# A minibinder against Fnr/Fip

The binder covers a largely helical surface toward the C-terminal end of Fnr/Fip, a protein from Lactobacillaceae. Alanines and leucines lie there among acidic side chains, beside a loop carrying a lysine and a tyrosine. The binder has 93 residues, and its first two helices supply most of the starting contacts.

Target sequence: MAEHECVQLVPIFSELGSEQLDIIESIVRHHHYPAGSTLFGADDPLDSLMIVAYGQVKVYQLAANGREQLLYLLQTGDIDGEAALFENQRRTSFGEALVPTDVCSIRRSDFQDLMQKYPSISIKVLNVFGKRLNQLERQTTSTATESVEARLANYITETAAALKTYTFKLSLKKKDLATFLGTTPESISRKLALFERQGLITQKPGKVIEINDADQLLLTE

Starting binder: SMTIWQYLQRLFRRMKRRVSEEEMEDFLQDFREAFRAFMDAGEDGGSSEAEDERRFLERLLDSLRRHAAKSEIMREFYEEHLEEILSMIRARQ

All structures and effects on binding here come from computation, and none has been confirmed by experiment. Each design makes one change to the parent, meaning the best binder found up to that point.

## The first helix

Design 1. Is the Gln9Leu variant predicted to be a tighter or a looser binder than the parent?

Result: Looser. The binder's Gln9 donates a hydrogen bond to the backbone of target Ala150 and rests against Ala150, Asn154 and Leu218. Leucine keeps the packing on Ala150 and Asn154, but loses Leu218 and has no polar group for the hydrogen bond. Nearby, a backbone hydrogen bond to target Asn154 passes from binder Trp5 to Gln6. The loss of the polar tip at position 9 is a likely cost.

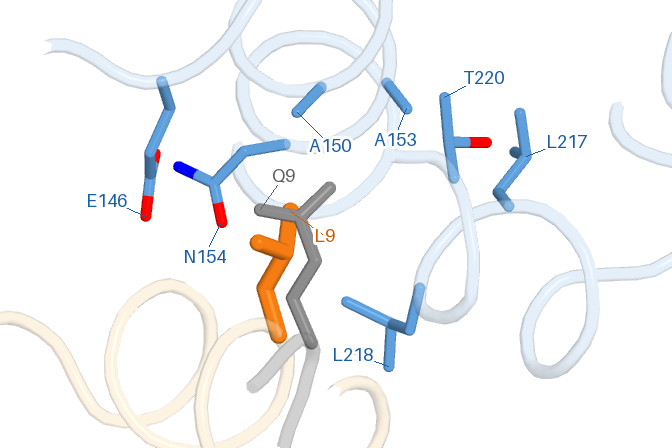
Gln9Leu near target Ala150, Asn154 and Leu218, with the old side chain in gray, the new one in orange and target residues in blue. Here and below, any dashes link polar atoms that lie close in one sampled model; the text counts only contacts that most of the models share.

Design 2. Is it true that Gln9Arg would leave predicted binding unaffected?

Result: Yes, essentially unaffected. Arginine gives up glutamine's bond to target Ala150 but still packs against Ala150 and Leu218. Its long side chain forms a salt bridge with target Glu146 and hydrogen bonds to the backbone of Leu218 and Thr220. One set of polar contacts appears to substitute for another, and with no net gain the parent keeps Gln9.

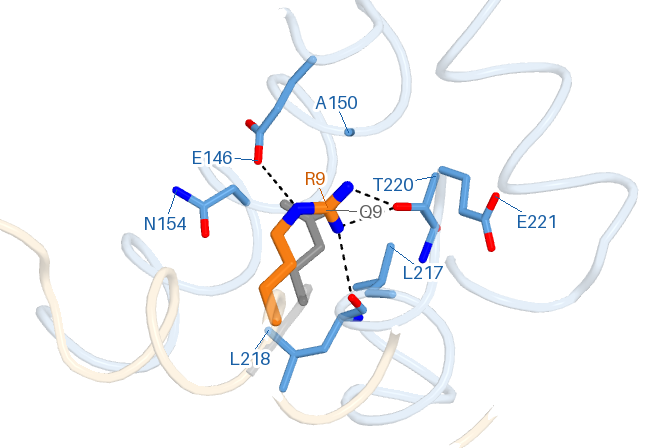
Gln9Arg with target Glu146, Ala150, Leu218 and Thr220.

Design 3. In which direction does predicted affinity move with Lys16His?

Result: Sharply downward. In the parent, Lys16 lies against target Leu219, a contact suited to the hydrocarbon stem of lysine. Histidine is shorter, less flexible and mostly uncharged, so it may supply neither that packing nor an attraction to this acidic region. The variant has no reliably modelled binding position, and one lost contact hardly explains so large a drop.

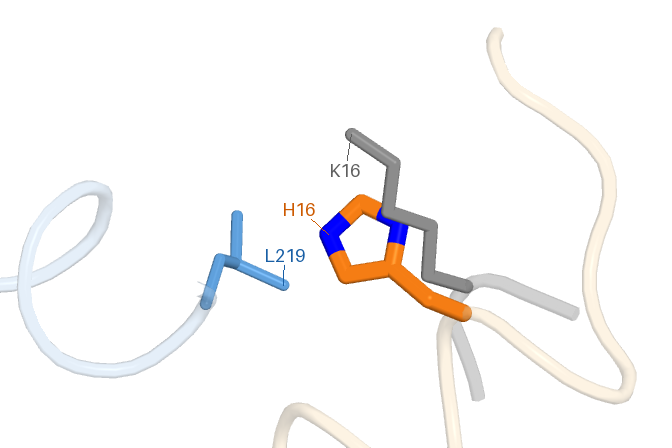
Lys16His overlaid on the parent's pose, beside target Leu219.

## The second helix

Design 4. Does Arg32Lys leave modelled binding intact?

Result: No, it impairs it severely. The binder's Arg32 both packs against target Asp215 and forms a salt bridge with it. With lysine, the prediction settles on no trustworthy complex. Since the positive charge is retained, the site probably depends on arginine's extra reach or its flat guanidinium group, which can offer a carboxylate two hydrogen bonds at once.

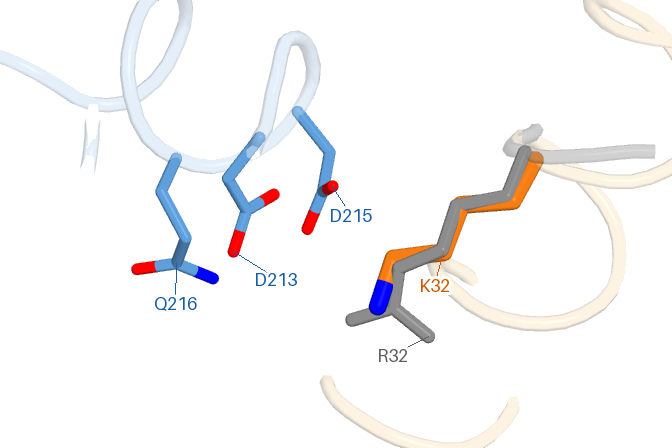
Arg32Lys placed on the parent's pose, near target Asp213, Asp215 and Gln216.

Design 5. Is the Met39Arg variant expected to bind more tightly than the parent?

Result: No, far less tightly. Met39 of the binder nestles among target Ala160, Lys164, Thr165 and Tyr166, where a flexible, nonpolar chain can follow the shape of the loop. The arginine variant cannot be placed with confidence. A bulky positive group is plausibly hard to accommodate in this niche, especially next to the target's own lysine.

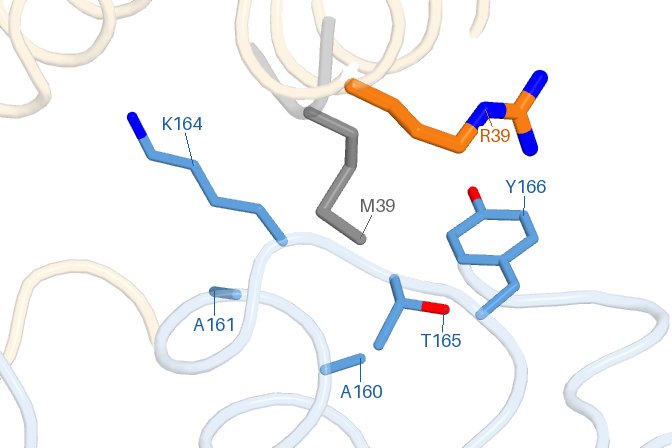
Met39Arg among target Ala160, Lys164, Thr165 and Tyr166.

Design 6. Does the prediction make the Phe38Gln variant a tighter or a looser binder?

Result: Much looser. The ring of binder Phe38 covers target Ala161 and Lys164. Although lysine is charged at its tip, its stem offers a nonpolar surface to an aromatic ring. Glutamine is smaller and polar, and its variant finds no dependable binding arrangement, which suggests that this hydrophobic cover matters.

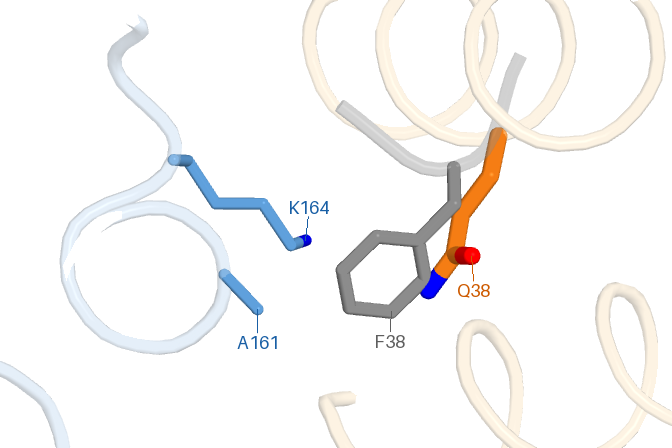
Phe38Gln superimposed on the parent's pose, with target Ala161 and Lys164.

Design 7. Would Phe35Glu leave computed binding unaffected?

Result: No, it would drop steeply. Binder Phe35 packs against target Tyr166 and Ala214, an aromatic ring and a methyl group. Glutamate would put a charge on this hydrophobic patch, not far from the target's acidic Asp215. No credible complex emerges, and both the missing ring and the added charge could be responsible.

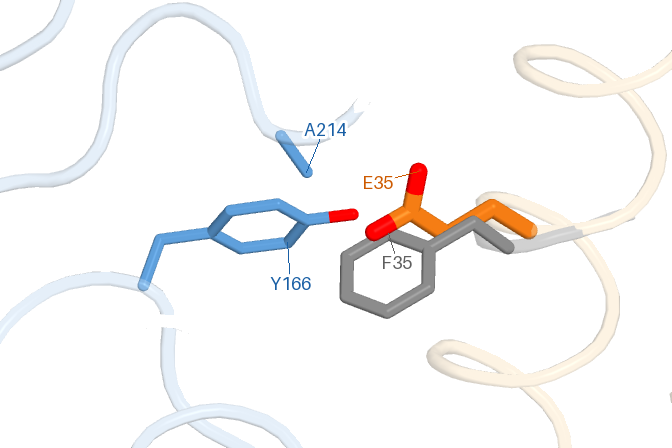
Phe35Glu set on the parent's pose, next to target Tyr166 and Ala214.

## Around the target's Glu146 and Tyr166

Design 8. Which way does predicted affinity move with Gln9Phe?

Result: Downward. Phenylalanine packs against target Glu146, Ala150 and Leu218, but lacks glutamine's hydrogen bond to Ala150 and its contact with Asn154. Elsewhere, binder Gln6 gains a hydrogen bond to target Glu158 while Thr3 stops packing on it. Both nonpolar replacements at position 9 lose ground while arginine holds level, so the site seems to want a side chain that donates hydrogen bonds.

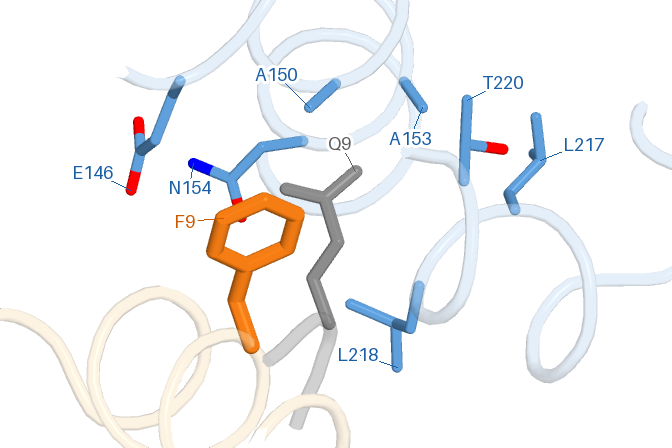
Gln9Phe near target Glu146, Ala150, Asn154 and Leu218.

Design 9. Does predicted binding survive Arg13Glu intact?

Result: No, it suffers badly. The binder's Arg13 forms a salt bridge with target Glu146 and lies against Glu221. Reversing its charge would place a third carboxylate near these two, and the variant's position on the target becomes uncertain. Repulsion in place of attraction is the natural reading.

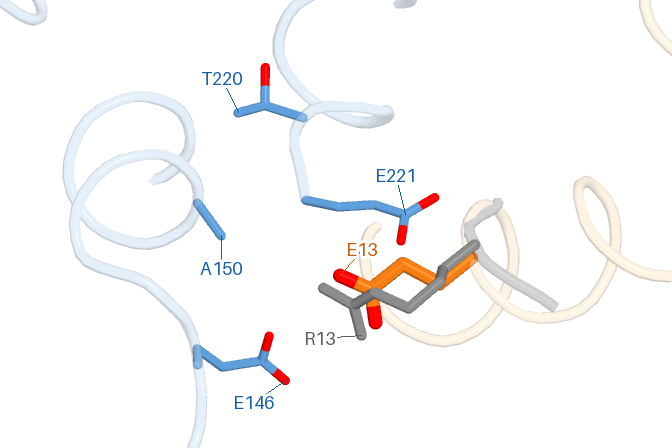
Arg13Glu overlaid on the parent's pose, with target Glu146 and Glu221.

Design 10. Does the Met39Gln variant bind more tightly than the parent in the prediction?

Result: No, less tightly. Glutamine still packs on target Lys164 and Tyr166, and it trades methionine's packing on Ala160 and Thr165 for hydrogen bonds to their backbone. Those bonds apparently fail to repay the cost of taking an amide out of water. The milder loss than with arginine suggests that this niche prefers a nonpolar chain and tolerates a neutral polar one better than a large cation.

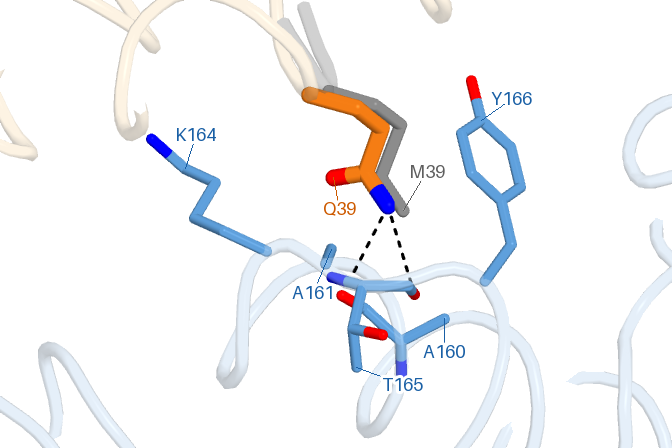
Met39Gln beside target Ala160, Lys164, Thr165 and Tyr166.

## The loops and the flanking helices

Design 11. Is the Ser48Thr variant modelled as a tighter or a looser binder?

Result: Tighter. Ser48, in the loop before the binder's third helix, hydrogen bonds to target Gln8, away from the main site. Threonine instead packs against Ala2 and Glu5 near the target's N-terminus. Its extra methyl group may improve the fit or restrain the loop. The gain comes even though binder Trp5 loses its backbone hydrogen bond to target Asn154 and binder Phe12 loses contact with target Asp215. Ser48Thr is carried forward as the new parent.

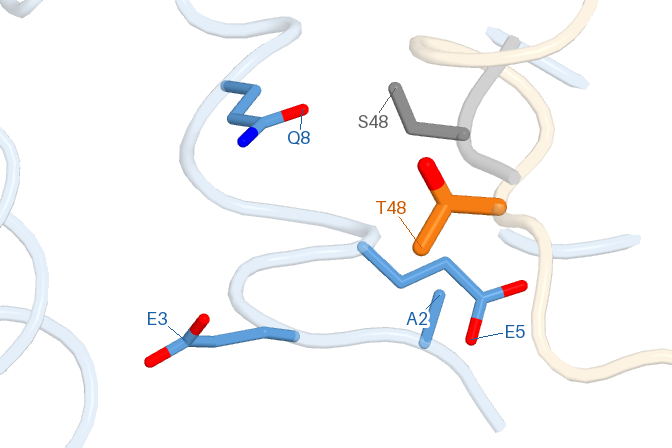
Ser48Thr with target Ala2, Glu5 and Gln8.

Design 12. Is it true that Phe12Trp would make no difference to predicted binding?

Result: No, it would weaken it. Phe12, on the binder's first helix, sits on target Leu218 and Leu219. Tryptophan keeps both contacts and also reaches Asp215, but binder Phe31 loses its packing on target Ala214. The larger ring may crowd a hydrophobic cluster that phenylalanine already fills, so touching more of the target need not help.

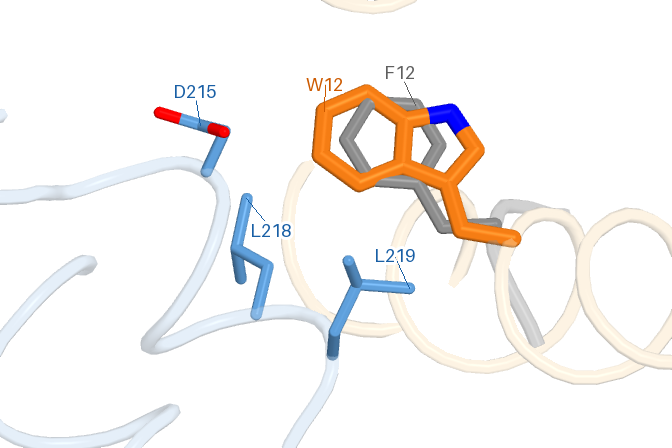
Phe12Trp against target Asp215, Leu218 and Leu219.

Design 13. Where does computed affinity go with Gly46Ile?

Result: Far downward. Gly46, in the same binder loop as Thr48, makes no consistent contact with the target, so lost contacts cannot explain why the variant has no convincing bound position. Glycine allows backbone angles that a branched residue disfavors. Isoleucine may therefore distort the loop or crowd the nearby target segment around Lys164.

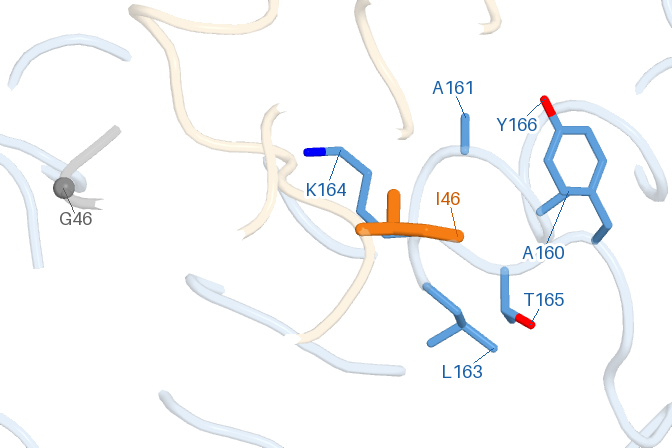
Gly46Ile placed on the parent's pose, near target Leu163, Lys164 and Thr165.

Design 14. Does Gln93Arg leave predicted binding intact?

Result: No, it impairs it. In the parent, the binder's C-terminal Gln93 makes a backbone hydrogen bond to target Gln8. Arginine only grazes target Ser14, Leu16 and Leu21, and binder Thr48 loses its contact with target Ala2. A salt bridge appears between binder Arg17 and target Glu221, but the net effect is unfavorable, perhaps because the hold near the target's N-terminus loosens.

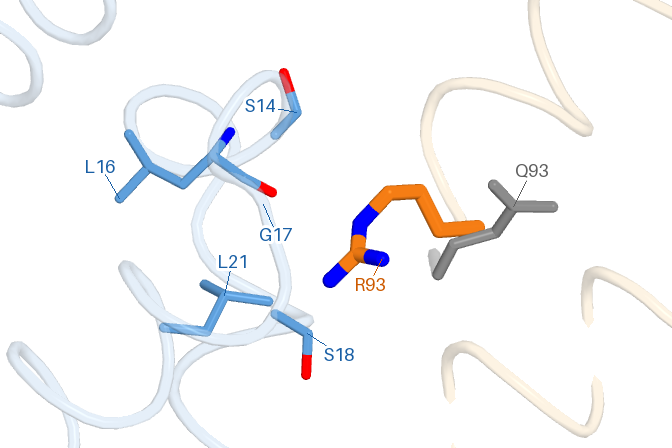
Gln93Arg near target Ser14, Leu16 and Leu21.

Design 15. Is the Glu49Met variant predicted to bind more tightly than the parent?

Result: Yes, more tightly. Glu49, on the binder's third helix, touches target Thr76 and forms a salt bridge with Lys164. Methionine gives up both interactions to pack against target Ala162 and Lys164. Binder Phe38 and Ala41 gain backbone hydrogen bonds to that lysine, and Gln6 gains one to target Asn154. Binder Asp52 still pairs with the lysine's charge, so nonpolar packing may be worth more here than a second carboxylate. The change is kept.

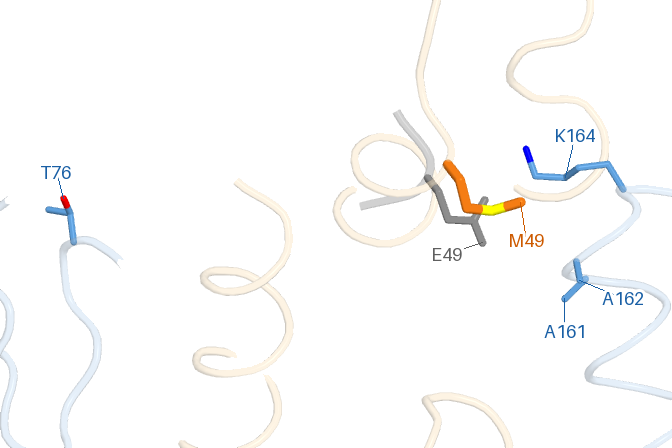
Glu49Met with target Thr76, Ala162 and Lys164.

## What this surface asks of a binder

The best design is Ser48Thr/Glu49Met. It is predicted to bind far better than the starting binder, and its interface is modelled with confidence.

Final binder: SMTIWQYLQRLFRRMKRRVSEEEMEDFLQDFREAFRAFMDAGEDGGSTMAEDERRFLERLLDSLRRHAAKSEIMREFYEEHLEEILSMIRARQ

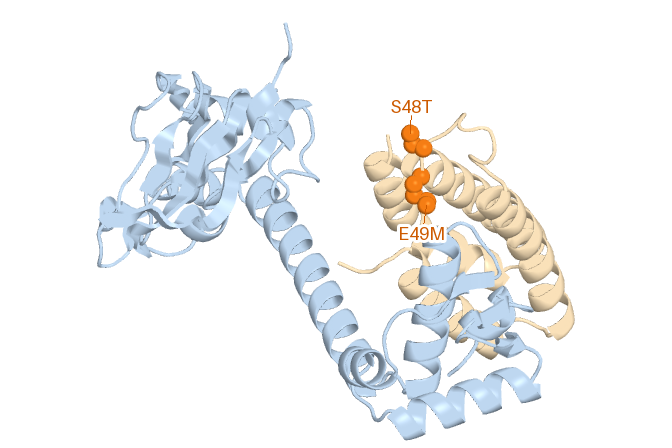
The final complex, with the target in pale blue, the binder in pale orange and the side chains changed from the start as orange spheres.

The predictions favor hydrophobic side chains at the center of the interface: binder Phe12 on target Leu218 and Leu219, Phe35 on Tyr166 and Ala214, Phe38 on Ala161 and Lys164, and Met39 against the neighboring loop. Around the target's Lys164, they favor packing from binder Met49 alongside a salt bridge from Asp52.

Toward the target's acidic residues, they favor long, positive side chains, with binder Arg13 facing Glu146 and Arg32 facing Asp215, as well as Lys16 lying on Leu219. Binder position 9 does best with a hydrogen bond donor, either glutamine or arginine. In the binder's loop, glycine is preferred at 46 and threonine at 48, although Thr48 shows no steady target contact in the final model.

The predictions argue against polar or charged residues at binder positions 35, 38 and 39, nonpolar ones at 9, an acid at 13, a larger ring at 12, isoleucine at 46 and arginine at 93. They also warn against shorter substitutes for Lys16 and Arg32, even one that keeps the charge.